# Editing a nanobody against a DUF1508 domain-containing protein

Our target was a DUF1508 domain-containing protein from Ajellomycetaceae, possibly one domain of a longer chain.

Target sequence: MAVLYVAIYRPTDNKGTYHWALFLEDGQDLTISQAWGSPFSFKYDERKADPRNSKHHEENIFVAEIDDTQGYHETVRAQEINNELLSWGCQQWVLEALESLNDSGIISDYAHAEAKEKLDLIFGEEADD

Starting nanobody: QVQLVESGGGLVQAGGSLRLSCAASGSLANVDTAGWYRQAPGKQRELVAAILSDGIPKYADSVKGRFTLSRDNAKNTVYLQMNSLKPEDTAVYYCNVFDGENYWGQGTQVTVSS

Backbone model:
């Protein structure tokens, strides 16, 4: 059994918007999936790491328990990166990936709605120092 | 680890020009992006212009046609030529480089008076 979170990270020097990533805790197998980069130059990035060990880590927002971890990884790895829009970035990638996971039945409508509600409240917020 | 030092900010009358420079402590030839952001009082920091690894510049709609971004790899320097300046361009301008990590300069003030 695995647990899915959205990991929230403070921006460098507390200037700008927060960085979001998907974090799957599958026993000892810890996977971060994210759109990593800058406007017009994002790439899919996957790393074996615990977000809680980053000095920039702010919190993990619970999404769901995941039964179909193979389906989760396939969906997330196939998620589109949109380098055509200035306004698109890591937060949009997370929201779009959660929608894809819900459309595929990997997370329930309830889990998707609960996570989206929490994320919408903090979407686009800037850190301030 | 890349250190960035901006210069060229200041006070200018509307319709005037300024050229911002950002000198990097390391090579800019292979970074993913290099460019400029700005932050006006009470507003969020926004992208002004970025040059991608392939050398193609991208601009915010609000500055297209007025600002020109360029990179001099021999000097490890990124330039922002700002023409036809307007009071709404008043902000602190920050140099940014992304190369696996984001690196930021300390910022340079640009003030455009009417």
């Amino acid at each position: 059994m695995a647990v899915l979170y959205v990991a929230i990270y403070r921006p460098t020097d507390n200037k700008g918007t927060y960085h979001w990533a998907l974090f799957l805790e599958d026993g000892q197998d810890l996977t971060i999936s994210q759109a990593w980069g800058s406007p017009f130059s994002f790439k899919y990035d996957e790393r074996k790491a615990d977000p809680r060990n980053s000095k920039h880590h702010e919190e993990n927002i619970f999404v769901a328990e995941i039964d179909d971890t193979q389906g989760y990884h396939e969906t997330v790895r196939a998620q589109e990166i949109n380098n055509e829009l200035l306004s698109w970035g890591c937060q949009q990638w997370v929201l779009e990936a959660l929608e894809s996971l819900n459309d595929s039945g990997i997370i329930s409508d309830y889990a998707h709605a609960e996570a989206k509600e929490k994320l919408d409240l903090i979407f686009g917020e800037e850190a301030d120092d | 680890q890349v250190q960035l030092v901006e210069s060229g900010g200041g006070l200018v009358q509307a319709g005037g020009s300024l050229r911002l420079s950002c000198a990097a402590s390391g090579s800019l030839a292979n970074v993913d992006t290099a460019g400029w952001y700005r932050q006006a009082p009470g507003k969020q920091r926004e992208l002004v212009a970025a040059i991608l690894s392939d050398g193609i510049p991208k601009y915010a709609d609000s500055v297209k046609g007025r600002f020109t971004l360029s990179r001099d790899n021999a000097k490890n320097t990124v330039y922002l030529q700002m023409n036809s300046l307007k009071p709404e361009d008043t902000a602190v301008y920050y140099c940014n480089v992304f190369d696996g990590e984001n690196y930021w300069g300390q910022g340079t003030q640009v003030t455009v008076s009417s």

Every structure and every change in binding described here was computed, by a model that scores predicted interfaces; nothing was measured in a laboratory.

## G100→R

Let's begin in CDR3, the third binding loop, at G100 of the nanobody, counting residues sequentially along the chain. The edit was G100→R, replacing a residue with no side chain by a long, positively charged one. What did G100 touch? We couldn't say, because the model found no placement of the starting nanobody that it trusted.

With arginine there, the variant was predicted to bind more tightly, by a clear margin, and R100 joined the baseline. The backbone of R100 now made a hydrogen bond to W36 of the target. That bond doesn't use the arginine side chain, so the side chain's own role was unclear. Perhaps its bulk and charge favored a loop shape that glycine, being very flexible, held less well.

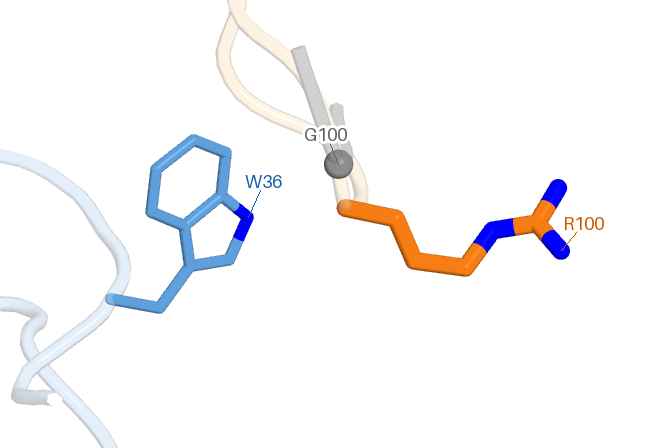
Close-up of G100→R, with the old residue in gray, the new side chain in orange and the target's W36 in blue. The close-ups each come from a single predicted structure, whose polar contacts are dashed; the description keeps to bonds found in a majority of the models.

## R100→P

The next variant returned to the same position with the edit R100→P. In the baseline, the backbone of R100 hydrogen-bonded to the target's W36. Proline is uncharged, and its side chain closes back onto its own backbone, which makes that stretch of chain stiffer.

Predicted affinity decreased sharply, and the baseline kept R100. The model no longer offered a dependable placement, so there were no new contacts to read. A likely reason is that proline's restricted backbone did not suit a position whose recorded contact came from the backbone itself.

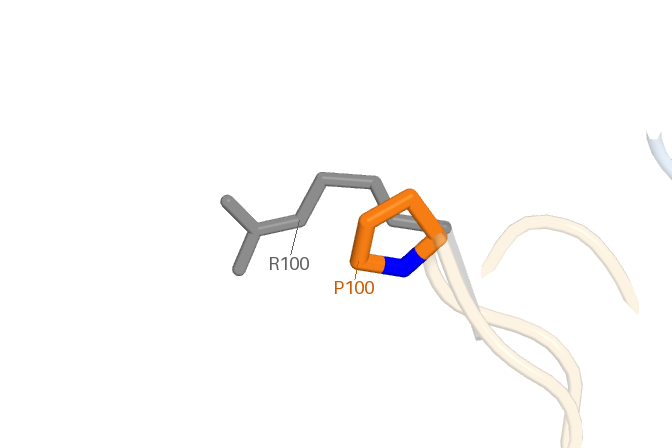
Close-up of R100→P, with no target residue close enough to be drawn.

## R100→E

Here is a different question for the same residue: what if the charge is reversed? The edit was R100→E, and the contact at stake was again the backbone hydrogen bond to W36.

This variant scored below the baseline in the predictions, a plain loss though not one of the largest, and R100 stayed. Once more the placement became too uncertain to assign contacts. Glutamate can, in principle, make the same kind of backbone bond, so the swap from positive to negative charge is the more likely culprit, although no charged partner for R100 was recorded on the target.

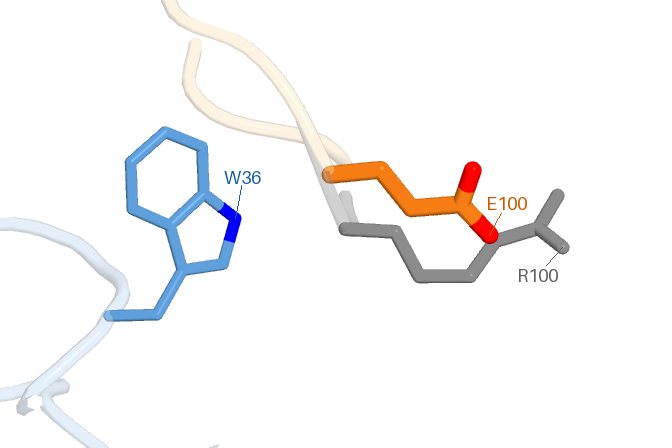
Close-up of R100→E, with the target's W36 drawn.

## F98→Y with N102→D

Two edits came together in this variant, both in CDR3. F98→Y added a hydroxyl group to an aromatic ring, and N102→D turned a neutral polar side chain into an acidic one. In the baseline, F98 lay against W36, G37 and S38 of the target, while N102 had no lasting contact with it.

The modelled interface deteriorated badly, and neither edit was kept. No trusted placement remained, so the contacts of Y98 and D102 are unknown. The added hydroxyl might have disturbed the packing of F98, or the new negative charge might have done the harm; a paired variant cannot tell us which.

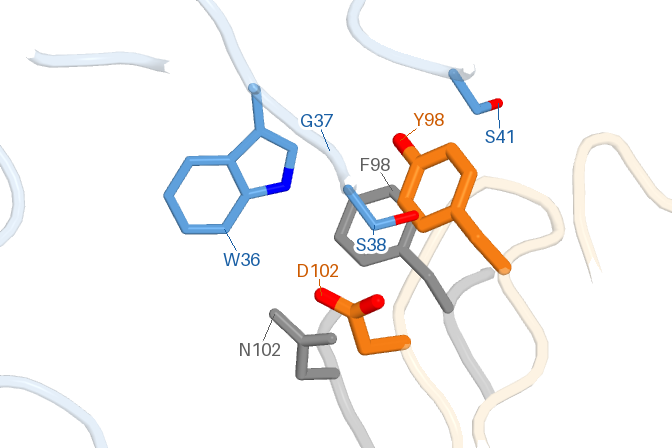
Close-up of F98→Y and N102→D, with the target's W36, G37, S38 and S41 drawn.

## N102→P

Now N102 was edited alone, to proline. The old asparagine, remember, had no steady contact with the target. The edit removed a polar side chain and put a compact, stiffening residue in its place.

This variant was predicted to boost binding by a large margin, and P102 entered the baseline. Yet the new contacts were modest: P102 came only loosely near T12 and W36 of the target. Those touches hardly account for so large a change. One inference is that proline helped by limiting the shapes the loop could take, more than by gripping the target directly.

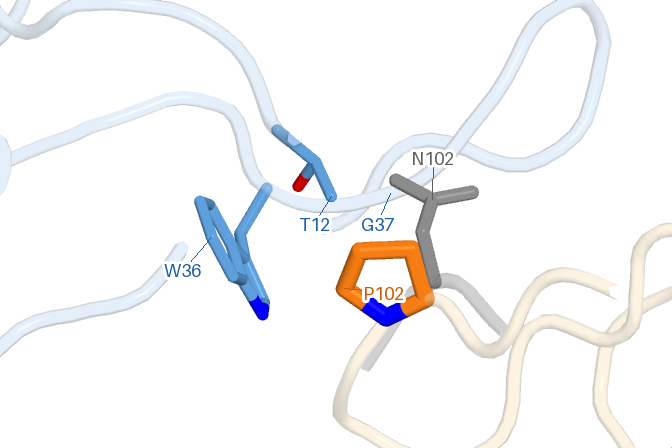
Close-up of N102→P, with the target's T12, W36 and G37 drawn.

## K58→R

We move to CDR2, the second binding loop, and the edit K58→R. Both side chains are long and positively charged, so this was a conservative swap. K58 rested against F40, an aromatic residue in one of the target's loops.

How did the variant do? It was predicted to bind more weakly, by a clear margin, and K58 was retained. R58 still rested against F40, so the listed contacts do not explain the loss. Arginine's bulkier, flatter end group may have fitted less comfortably there, but that is only a guess.

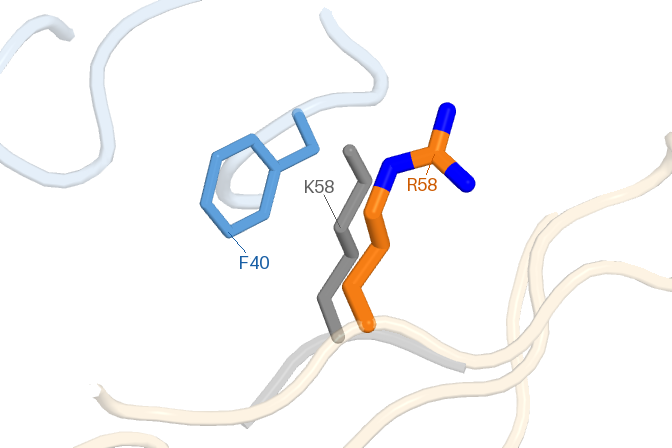
Close-up of K58→R, with the target's F40 drawn.

## L52→W with F98→R

This variant again carried two edits, one in each of two loops. In CDR2, L52→W replaced a medium-sized greasy side chain with a much larger aromatic one. In CDR3, F98→R replaced an aromatic ring with a positive charge. Before the change, L52 packed against the target's F40, and F98 covered W36, G37 and S38.

Predicted affinity decreased by a wide margin, so L52 and F98 both stayed in the baseline. The model gave no reliable placement for either new residue. Oversized tryptophan and charged arginine are both plausible causes, and the pairing leaves their shares unsettled.

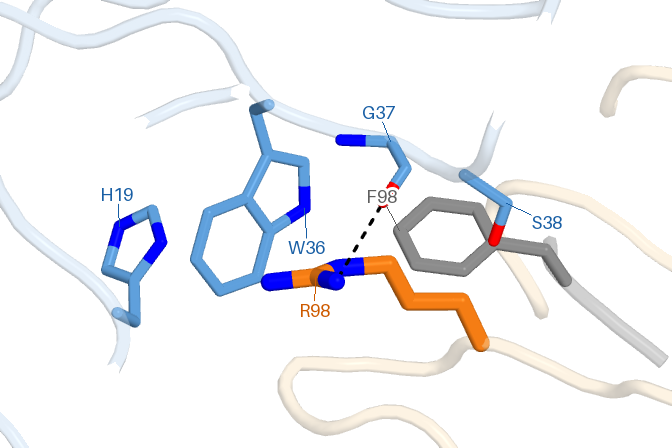
Close-up of the F98→R edit, with the target's H19, W36, G37 and S38 drawn.

## D32→E with I56→T

Two more edits arrived together, this time in CDR1 and CDR2. D32→E lengthened an acidic side chain while keeping its charge. I56→T exchanged a greasy side chain for a smaller, more polar one. In the baseline, D32 formed a salt bridge with K43 of the target, whereas I56 had no steady contact.

The variant scored above the baseline in the predictions, a clear gain, and both edits were carried forward. The contacts make this a puzzle. The salt bridge to K43 was gone, E32 only grazed S41, and T56 still had no steady contact. Nothing in that list explains the improvement, and we can't say which edit deserves the credit.

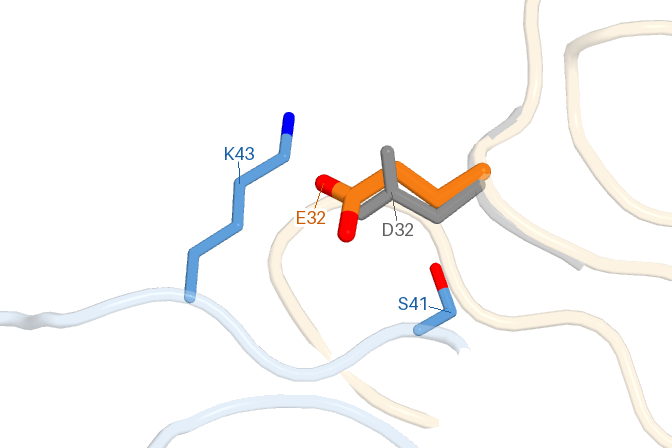
Close-up of D32→E, with the target's S41 and K43 drawn.

## K58→G

Back to K58, now with the edit K58→G. Where the earlier edit kept a long, charged side chain, this one removed the side chain altogether. The baseline lysine still lay against the target's F40.

The modelled interface fell far below the baseline, and K58 stayed. No dependable placement survived. Glycine has nothing with which to cover F40, so the loss of that side chain is a reasonable explanation.

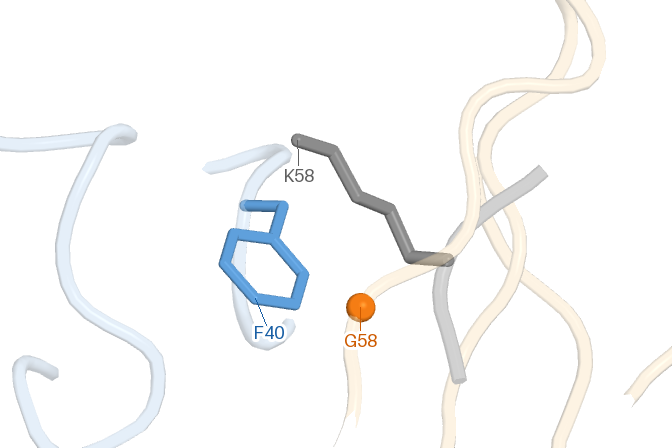
Close-up of K58→G, with the target's F40 drawn.

## P102→L

What if proline 102 gave way to another greasy residue? The edit was P102→L, in a baseline where P102 sat loosely near the target's T12 and W36.

This variant was predicted to diminish binding greatly, and P102 was kept. The trusted placement was lost with it. Leucine is greasy too, but it lacks proline's stiffness. That fits the earlier inference that this position needed a restrained backbone more than it needed a greasy surface.

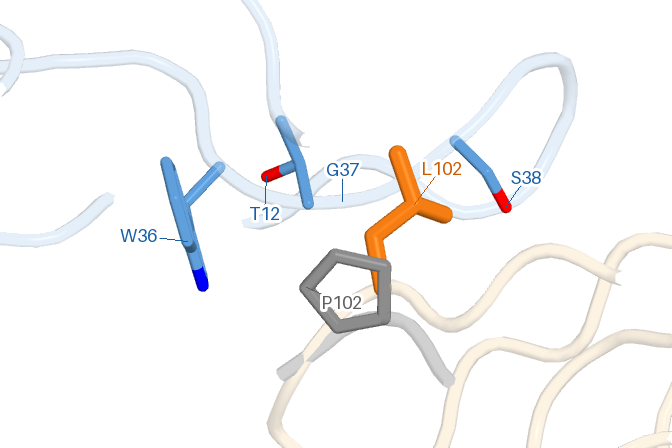
Close-up of P102→L, with the target's T12, W36, G37 and S38 drawn.

## F98→T

F98 now had an edit to itself: F98→T, a large aromatic side chain exchanged for a small one with a hydroxyl group. The phenylalanine had been covering W36, G37 and S38 of the target.

Predicted affinity decreased steeply, and the baseline kept F98. The model could not settle on a placement for the variant. Threonine is too small and too polar to replace the greasy surface of the ring, which probably explains much of the drop.

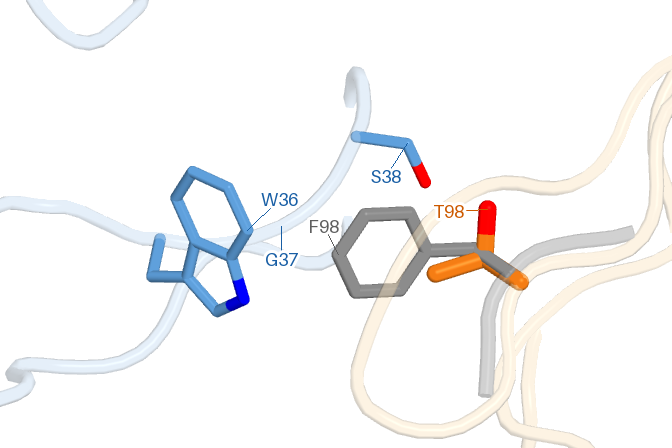
Close-up of F98→T, with the variant laid onto the earlier design's pose and the target's W36, G37 and S38 drawn.

## L52→Y

At position 52 in CDR2, the edit L52→Y brought in a larger aromatic side chain with a hydroxyl group. L52 had been packed against the target's F40.

The variant was predicted to bind far more weakly, and L52 remained. This time the model did return a placement, but a shifted one. Y52 lay against S41 and K43 instead of F40. Elsewhere, the nanobody's E32 packed against W36, and its Y37 packed against P39 and hydrogen-bonded to that residue's backbone. In exchange, the binder lost T33's hydrogen bond to S38, Q44's packing on E126 and L47's packing on L86. The bulkier tyrosine probably did not fit where leucine had, and the new contacts did not make up for the old ones.

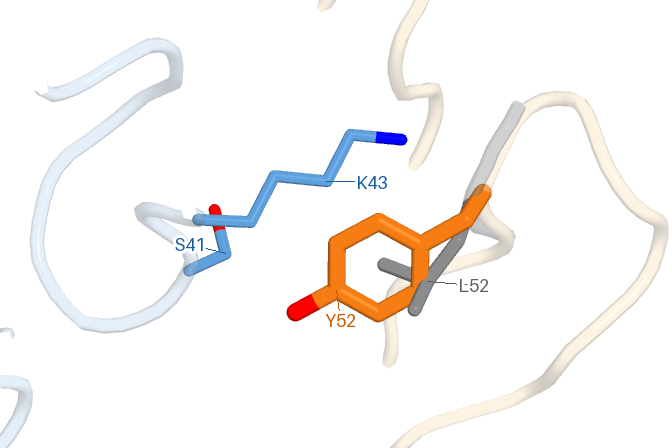
Close-up of L52→Y, with the old binder laid onto the new pose and the target's S41 and K43 drawn.

## L52→F

Was tyrosine's hydroxyl the problem? The edit L52→F tested a ring without it, again in place of a leucine that packed against F40.

The modelled interface deteriorated just as markedly, by a large margin, and L52 was retained. No reliable placement emerged. Since phenylalanine is thoroughly greasy, polarity alone cannot explain the losses here; the size and shape of an aromatic ring are the likelier obstacle.

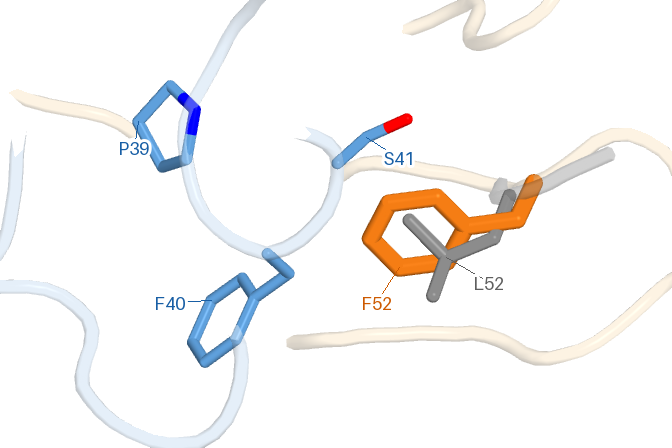
Close-up of L52→F, with the variant laid onto the earlier design's pose and the target's P39, F40 and S41 drawn.

## F98→A

At F98, the edit F98→A cut the side chain back to a single methyl group. At stake was the packing against the target's W36, G37 and S38.

The variant scored far below the baseline in the predictions, so F98 stayed, and the placement was again unreliable. Alanine is greasy but tiny, which suggests that this site needed bulk as well as a lack of polarity.

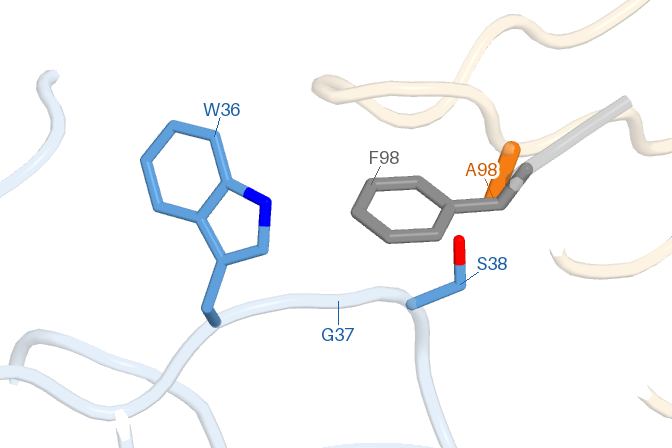
Close-up of F98→A, with the target's W36, G37 and S38 drawn.

## F98→L

The edit F98→L kept a good-sized greasy side chain but gave up the aromatic ring. The same three target residues, W36, G37 and S38, were involved.

Binding was predicted to weaken greatly, and the baseline held on to F98. No trusted placement was found. Because leucine is both greasy and fairly large, the flat aromatic ring itself probably mattered beside W36.

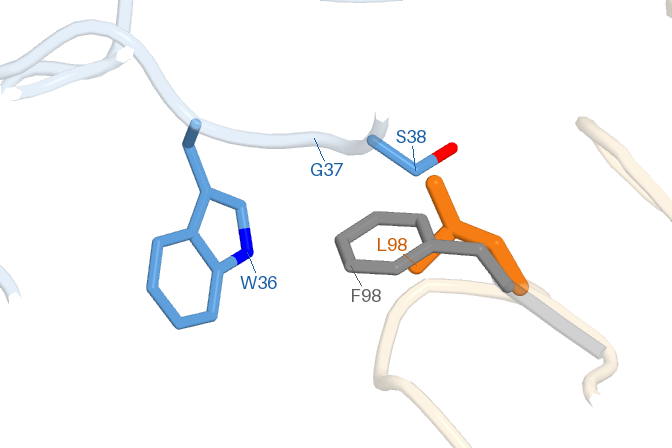
Close-up of F98→L, with the variant laid onto the earlier design's pose and the target's W36, G37 and S38 drawn.

## The best design

The overall best carried four edits relative to the start: G100→R, N102→P, D32→E and I56→T. It was predicted to bind far more tightly than the starting nanobody, though the model was only moderately confident in its interface.

Best design: QVQLVESGGGLVQAGGSLRLSCAASGSLANVETAGWYRQAPGKQRELVAAILSDGTPKYADSVKGRFTLSRDNAKNTVYLQMNSLKPEDTAVYYCNVFDREPYWGQGTQVTVSS

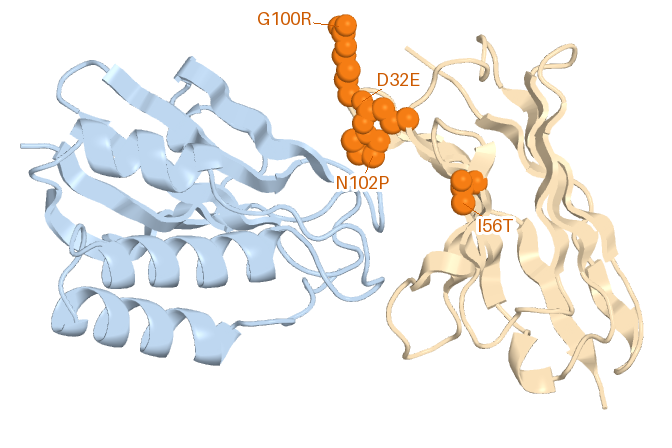
The whole final complex, with the target in pale blue, the binder in pale orange and the side chains that differ from the start shown as orange spheres.

## What this target wants from a binder

The predictions favor an aromatic, greasy side chain at position 98, set against W36, G37 and S38. Threonine, alanine and leucine each fell far short when tried alone. Tyrosine and arginine appeared only alongside other edits, so their own effects remain open.

Around F40, the predictions favor leucine at 52 and lysine at 58. Avoid the larger rings of tyrosine and phenylalanine at 52; tryptophan also came with a loss, but in a pair. At 58, keep a long side chain: arginine was worse than lysine, and glycine much worse.

In CDR3, arginine at 100 was favored over glycine, glutamate and proline, with its backbone bonded to W36. Proline at 102 was favored over asparagine and leucine, probably for its stiffness; aspartate there was tried only in a pair. Glutamate at 32 and threonine at 56 helped as a pair, for reasons the contacts don't show.

The rest of the modelled interface was never edited, so its importance is inferred from contacts alone. T33 hydrogen-bonded to S38, and Q44 hydrogen-bonded to E126, both jobs for polar side chains. L47 offered a greasy surface to F40 and L86, R45 lay against K15, and W104 packed on T12. Keeping these residues while editing elsewhere would be the cautious choice.